# Editing a minibinder against a TusA family sulfurtransferase

This site asks a binder to cover a patch of proline, aliphatic and aromatic side chains while accommodating the acidic and basic residues beside it. The mostly helical surface belongs to a sulfurtransferase TusA family protein from Alphaproteobacteria, and the starting design was a 64-residue minibinder.

Target sequence: MHSTTPRQDSTVPDFHLDITDQVCPLTFVRTKLVIERMAPGQVVEVRLKGAEPLENVPRSVKEFGHSVLSLEAEGPSNGPNDIHILLIRKEKA

Starting binder sequence: NSARYRYLLRQFDELVEILERRRDERSRRLLRMLRRAYDWFLRNGASDEQLEEIVRIFRELVAR

Structure prediction before any mutation:
């Protein structure tokens, strides 16, 4: 699937999670749970904000061997209190 | 510290014991995450609802 340029299946999230109303540790724990329910190669889109989740969630994902595909602000500003979109691909780990 | 709170902390301890016995890399990573969550609750406090939710999630993670 990744070798087929006209297709964009791999860029469409298979799952969505919104943790913008959560604080640690539920932010990274809930993200881990969603990833556990995924099959390898699937993608989850996570909406999050706050300095701690923005640091801790991607770090936790990488610690479990999964890929952070992107982390970008949803709107025009990119401060820690602005909503960000994190794309994660589950790896075979 | 309510009786419910103490019960939930015992559930944390049971999960720690299960993960410690398994010895595989996934269980070690889960144990680090569980201990990090527990340490956060000790420093910042947790409602019974937050603690119950974390226990519920870790039971599912351990069962998988």
């Amino acid at each position: 699937m990744h070798s087929t340029t006209p297709r964009q299946d791999s860029t469409v999230p298979d799952f969505h999670l919104d943790i913008t109303d959560q604080v640690c540790p539920l932010t990274f724990v809930r993200t881990k749970l969603v990833i556990e329910r995924m099959a390898p190669g699937q993608v989850v889109e996570v909406r999050l904000k706050g300095a701690e989740p923005l640091e801790n969630v991607p770090r936790s994902v990488k610690e479990f061997g999964h890929s952070v595909l992107s982390l970008e602000a949803e709107g025009p500003s990119n401060g820690p209190n602005d909503i960000h979109i994190l794309l994660i691909r589950k790896e075979k780990a | 510290n309510s009786a419910r709170y103490r019960y939930l902390l015992r559930q944390f301890d049971e999960l720690v014991e299960i993960l410690e016995r398994r010895r595989d890399e996934r269980s070690r990573r889960l144990l680090r995450m569980l201990r990090r969550a527990y340490d956060w609750f000790l420093r910042n406090g947790a409602s019974d609802e937050q603690l119950e939710e974390i226990v519920r999630i870790f039971r599912e993670l351990v069962a998988r």

All structures and outcomes here were computed, and none was measured at the bench. Each variant was made from the reference, meaning the best design up to that point, and compared with it.

## L30A

The L30A variant scored far below the starting design. Leu30, on the binder's second helix, had rested against target Phe64, and with alanine there the complex could not be modelled reliably. A methyl group was probably too short to maintain that hydrophobic contact.

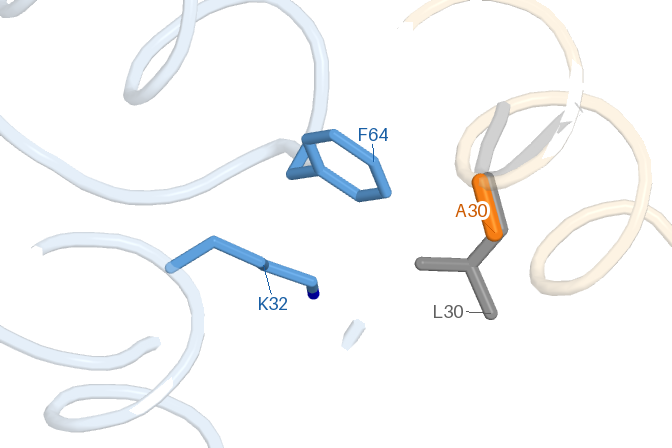
L30A is laid onto the earlier design's pose near target Lys32 and Phe64, with the old side chain gray, the new one orange and target residues blue. The close-ups each come from a single predicted structure, whose polar contacts are dashed; the text counts only contacts that most of the models share.

## E53A

Computed binding went down sharply with E53A. Glu53, on the binder's third helix, had lain against target Leu26 and formed a salt bridge with target Arg30. The variant had no dependable placement, and since alanine gave up both reach and charge, this edit could not show which mattered.

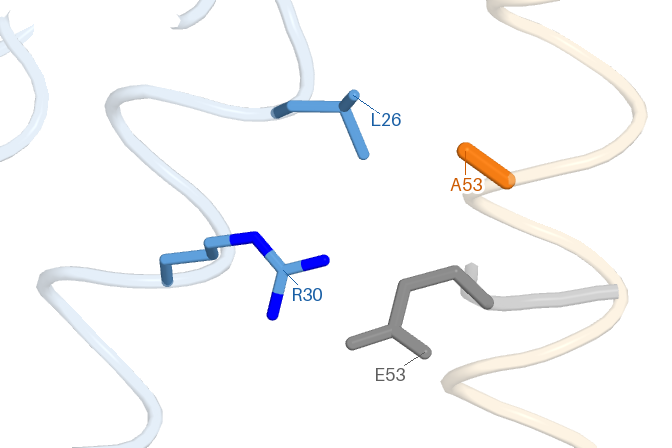
E53A is shown with target Leu26 and Arg30.

## M33W

M33W came out far behind in the prediction. Met33, on the binder's second helix, had nestled among target Phe28, Val29, Lys32 and Phe64. No convincing complex emerged with tryptophan, whose rigid double ring may not have fitted a space that flexible methionine could follow.

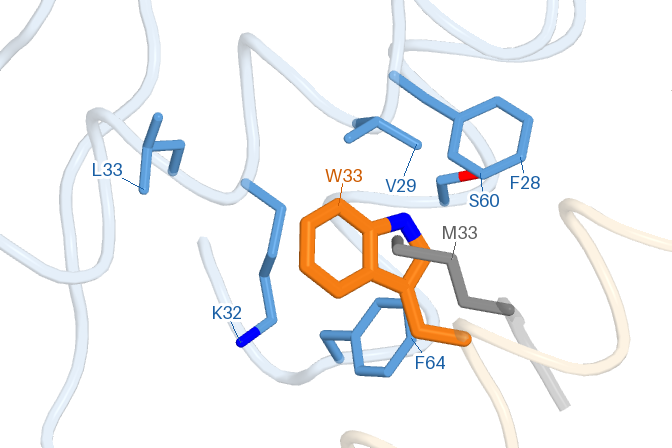
M33W is shown among target Phe28, Val29, Lys32, Leu33, Ser60 and Phe64.

## I54E

The I54E variant was predicted to bind much more weakly. Ile54, on the binder's third helix, had touched target Leu26 and Val29, whereas the variant's position on the target was uncertain. The likely cost was moving a carboxylate out of water and against nonpolar side chains.

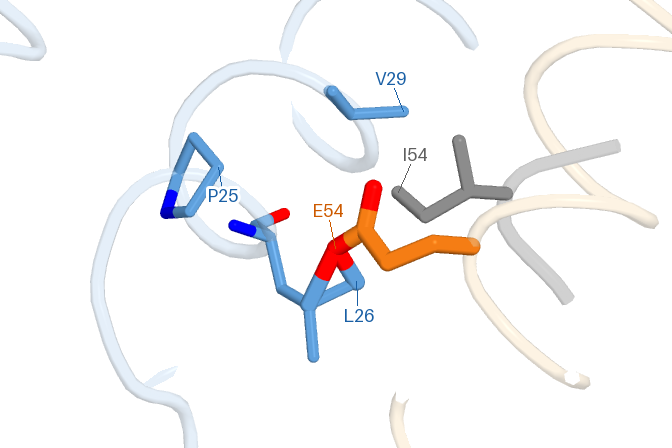
I54E appears beside target Pro25, Leu26 and Val29.

## F58W

F58W scored far below the reference. Phe58, also on the binder's third helix, had leaned on target Val29. Tryptophan kept the aromatic character but gave no trustworthy binding geometry, suggesting little room for a larger ring.

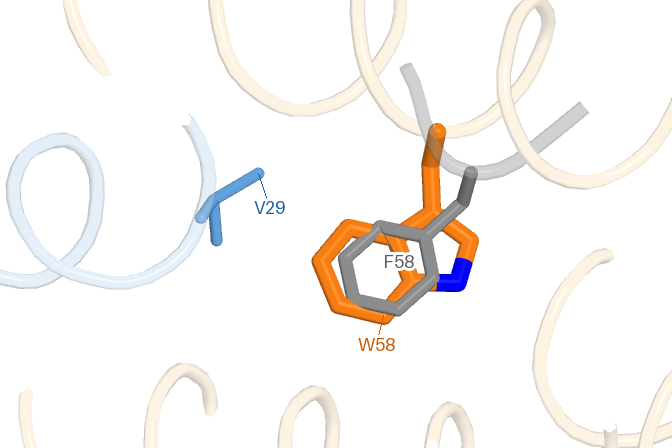
F58W is shown with target Val29.

## A37V

With A37V, computed binding went down. Ala37, on the binder's second helix, had sat against target Pro25, and valine kept that contact while also reaching target Phe28. The added contact did not explain the loss, though a β-branched side chain may have crowded the spot or suited the helix less well.

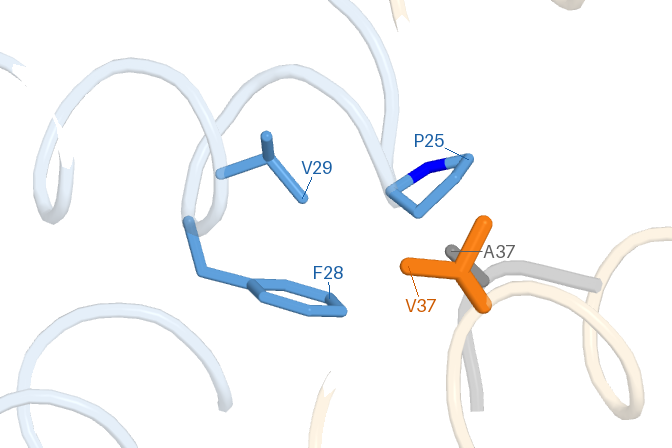
A37V appears with target Pro25, Phe28 and Val29.

## F58Y

The F58Y variant fell far behind in the prediction. It added only a hydroxyl to the binder ring that had met target Val29, yet the binder could no longer be placed with confidence. Together with F58W, this suggested a snug nonpolar space intolerant of extra bulk or polarity.

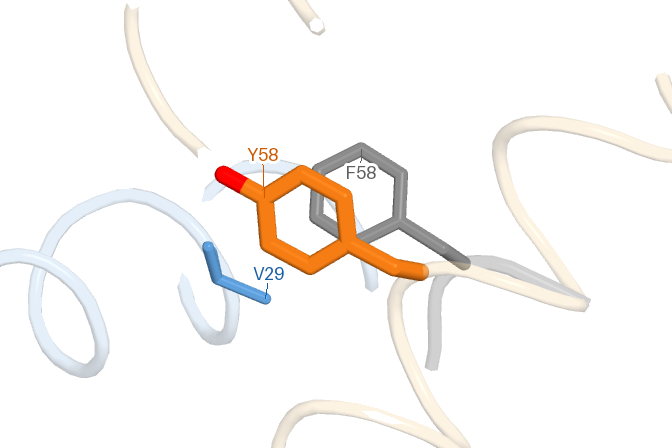
F58Y is shown with target Val29.

## R29Y

R29Y was predicted to bind far more weakly. Arg29, on the binder's second helix, had hydrogen-bonded to the backbone of target Glu63 and Phe64 and lain against the latter. The variant yielded no reliable complex, perhaps because tyrosine lacked arginine's flexibility and multiple hydrogen-bond donors.

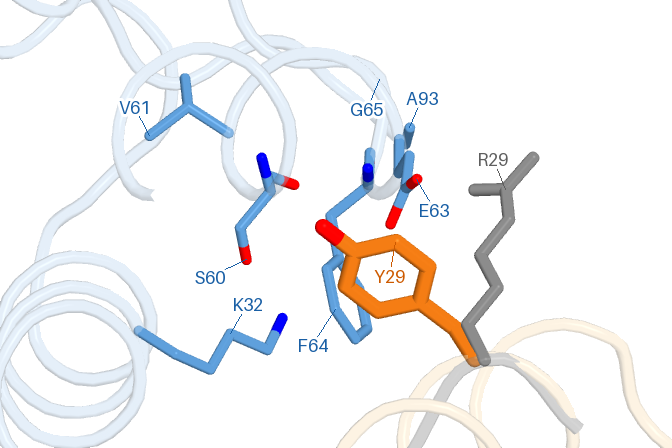
R29Y is laid onto the earlier design's pose near target residues including Lys32, Glu63 and Phe64.

## I54A

I54A scored above the starting design and became the reference. Where the binder's isoleucine had contacted target Leu26 and Val29, alanine only grazed Leu26, and binder Met33 also lost contact with target Val29. Lost contacts alone could not account for a gain, but the smaller residue may have let the helices settle more comfortably on the target.

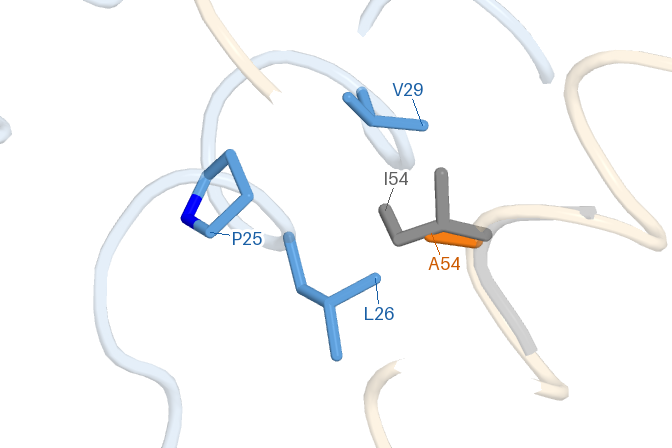
I54A appears beside target Pro25, Leu26 and Val29.

## A54L

A54L came out behind the new reference in the prediction. Alanine's light touch on target Leu26 gave way to leucine against target Val29, and binder Met33 regained its own contact with that valine. Alanine had now outscored isoleucine and leucine, and glutamate had fared badly, so the position seemed to prefer a small, uncharged residue.

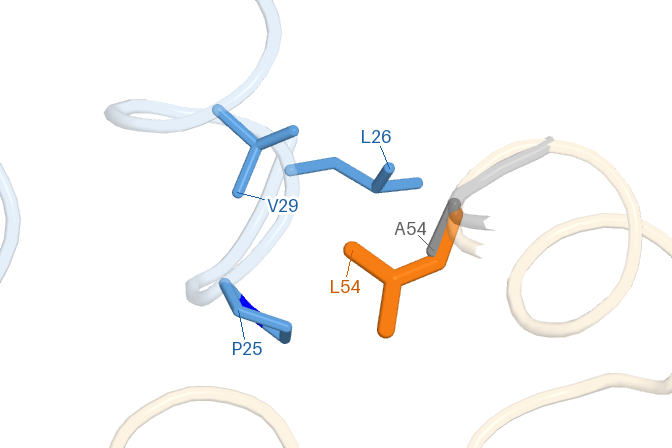
A54L is shown with target Pro25, Leu26 and Val29.

## M33F

Computed binding dropped with M33F. Phenylalanine kept the binder methionine's contacts with target Phe28, Lys32 and Phe64 and added target Val29, so no missing contact explained the result. As with tryptophan, a stiff ring may have matched this space less well than a flexible chain.

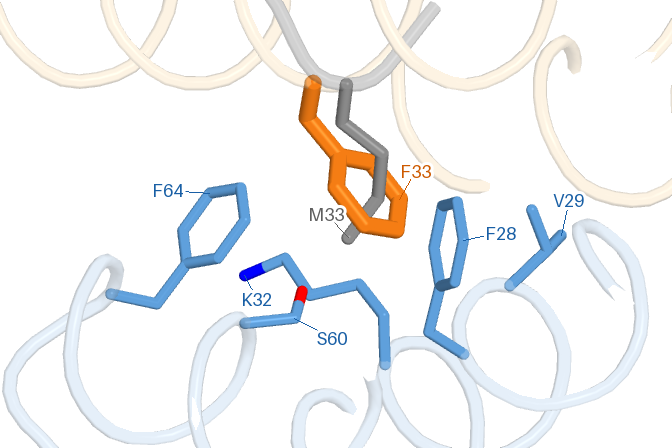
M33F appears among target Phe28, Val29, Lys32, Ser60 and Phe64.

## W40Y

The W40Y variant was predicted to bind more tightly, and the edit was carried forward alongside I54A. Trp40, on the binder's second helix, had covered target Cys24, Pro25 and Glu52. Tyrosine kept the first two, traded packing against Glu52 for target Phe28, and hydrogen-bonded to target Asn56. A ring tipped with a hydroxyl plausibly suited this boundary between nonpolar and polar surface.

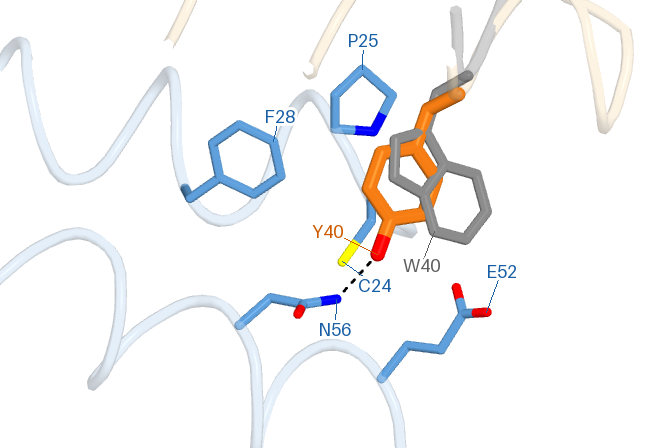
W40Y is shown with target Cys24, Pro25, Phe28, Glu52 and Asn56.

## A37D

A37D scored far below the reference. Binder Ala37 had rested on target Pro25, and aspartate left the arrangement of the complex in doubt. Given the loss with valine, space was probably tight here, and burying a charge may have added a further penalty.

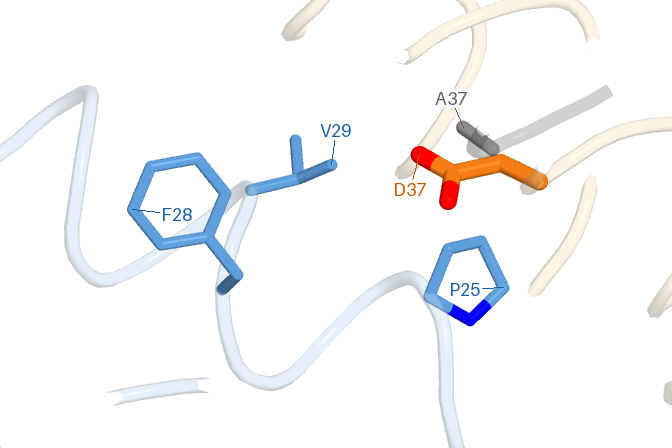
A37D appears with target Pro25, Phe28 and Val29.

## A46R

Computed binding went up with A46R, which was kept. Ala46, in the loop between the binder's second and third helices, had made no consistent contact with the target. Arginine reached target Val23 and donated a hydrogen bond to the backbone of target Cys24. Its length probably helped by extending the interface along this target loop.

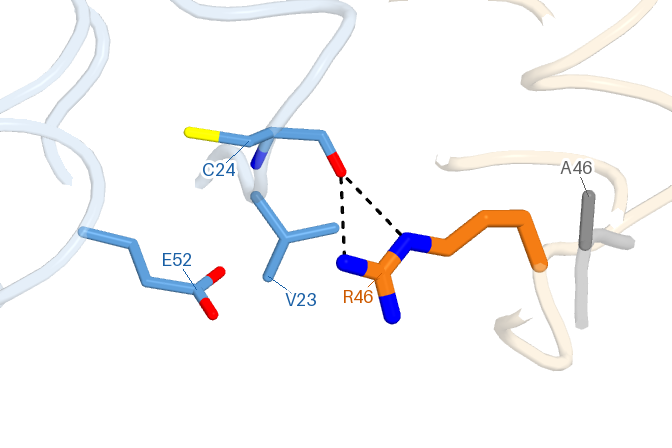
A46R is shown with target Val23, Cys24 and Glu52.

## R36E, L42I, Q50T and L61Q

The variant combining R36E, L42I, Q50T and L61Q came out ahead in the prediction and became the reference. On the second helix, binder Arg36 had formed a salt bridge with target Glu63 but sat near the like charge of target Arg59. Glutamate instead paired with target Lys32, hydrogen-bonded to target Ser60 and touched target Phe28, although target Glu63 was now a like-charged neighbour. Position 42 on the same helix made no lasting target contact as leucine or isoleucine.

On the third helix, binder Thr50 retained glutamine's contact with target Leu26 and added target Val23. Binder Gln61 touched only target Leu33, where leucine had also met target Lys32 and Glu36.

Elsewhere, binder Arg29 took over the salt bridge to target Glu36 from binder Arg26, which no longer sat close to target Lys32. Binder Arg29 lost its hydrogen bond to the backbone of target Phe64, while binder Arg32 gained one to that of target Glu63. Better charge pairing may have contributed, but no edit was tested alone, so the gain belonged to the set.

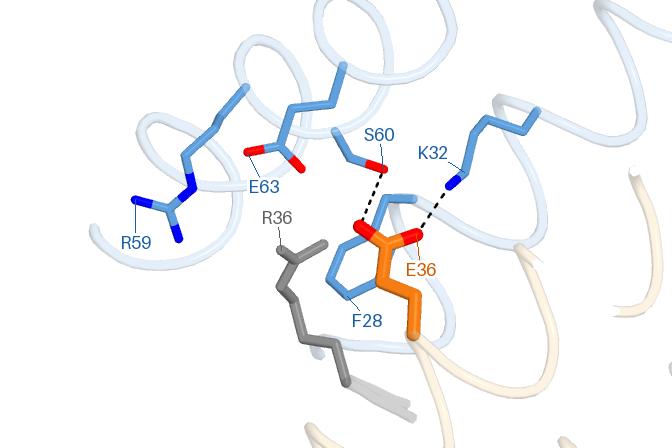
R36E is shown with target Phe28, Lys32, Arg59, Ser60 and Glu63.

## E53L

E53L scored about level with the reference and was not adopted. Leucine preserved the contact with target Leu26 but gave up the salt bridge to target Arg30. Binder Thr50 also lost touch with target Val23, and binder Arg56 was no longer near the like charge of target Arg30. Set against E53A, which was made in an earlier design, this suggested that reaching target Leu26 mattered more than carrying a charge.

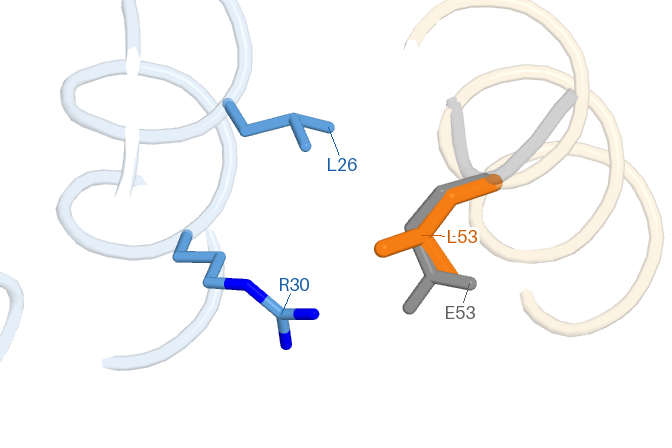
E53L appears beside target Leu26 and Arg30.

## The final design

The best design carried R36E, W40Y, L42I, A46R, Q50T, I54A and L61Q. It scored far above the starting design, and its interface was predicted with confidence.

Final binder sequence: NSARYRYLLRQFDELVEILERRRDERSRRLLRMLREAYDYFIRNGRSDETLEEAVRIFREQVAR

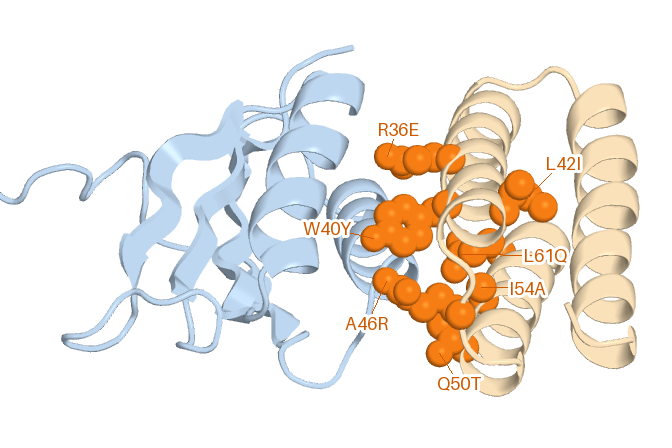
The whole final complex is shown with the target pale blue, the binder pale orange and the side chains that differ from the start as orange spheres.

## What this target wants from a binder

Over the target's nonpolar patch, the predictions favored fit over bulk. That meant flexible methionine at binder position 33, near target Lys32 and Phe64, and phenylalanine at 58, against target Val29. Alanine was preferred at binder positions 37 and 54, while 53 appeared to need enough length to reach target Leu26. Binder Arg29 and Leu30 each far outscored the one replacement tried.

Around the patch, they favored side chains able to reach polar partners. In the final model, binder Tyr40 hydrogen-bonded to target Glu52 and Asn56, and binder Arg46 engaged target Glu52 and the backbone of target Cys24. Binder Glu36 paired with target Lys32, though its support came only from a combined variant.

The changes to avoid, according to the predictions, were aromatic rings at binder position 33, tyrosine at 29, larger rings at 58, bulkier or acidic residues at 37 and 54, and truncation to alanine at 30 or 53.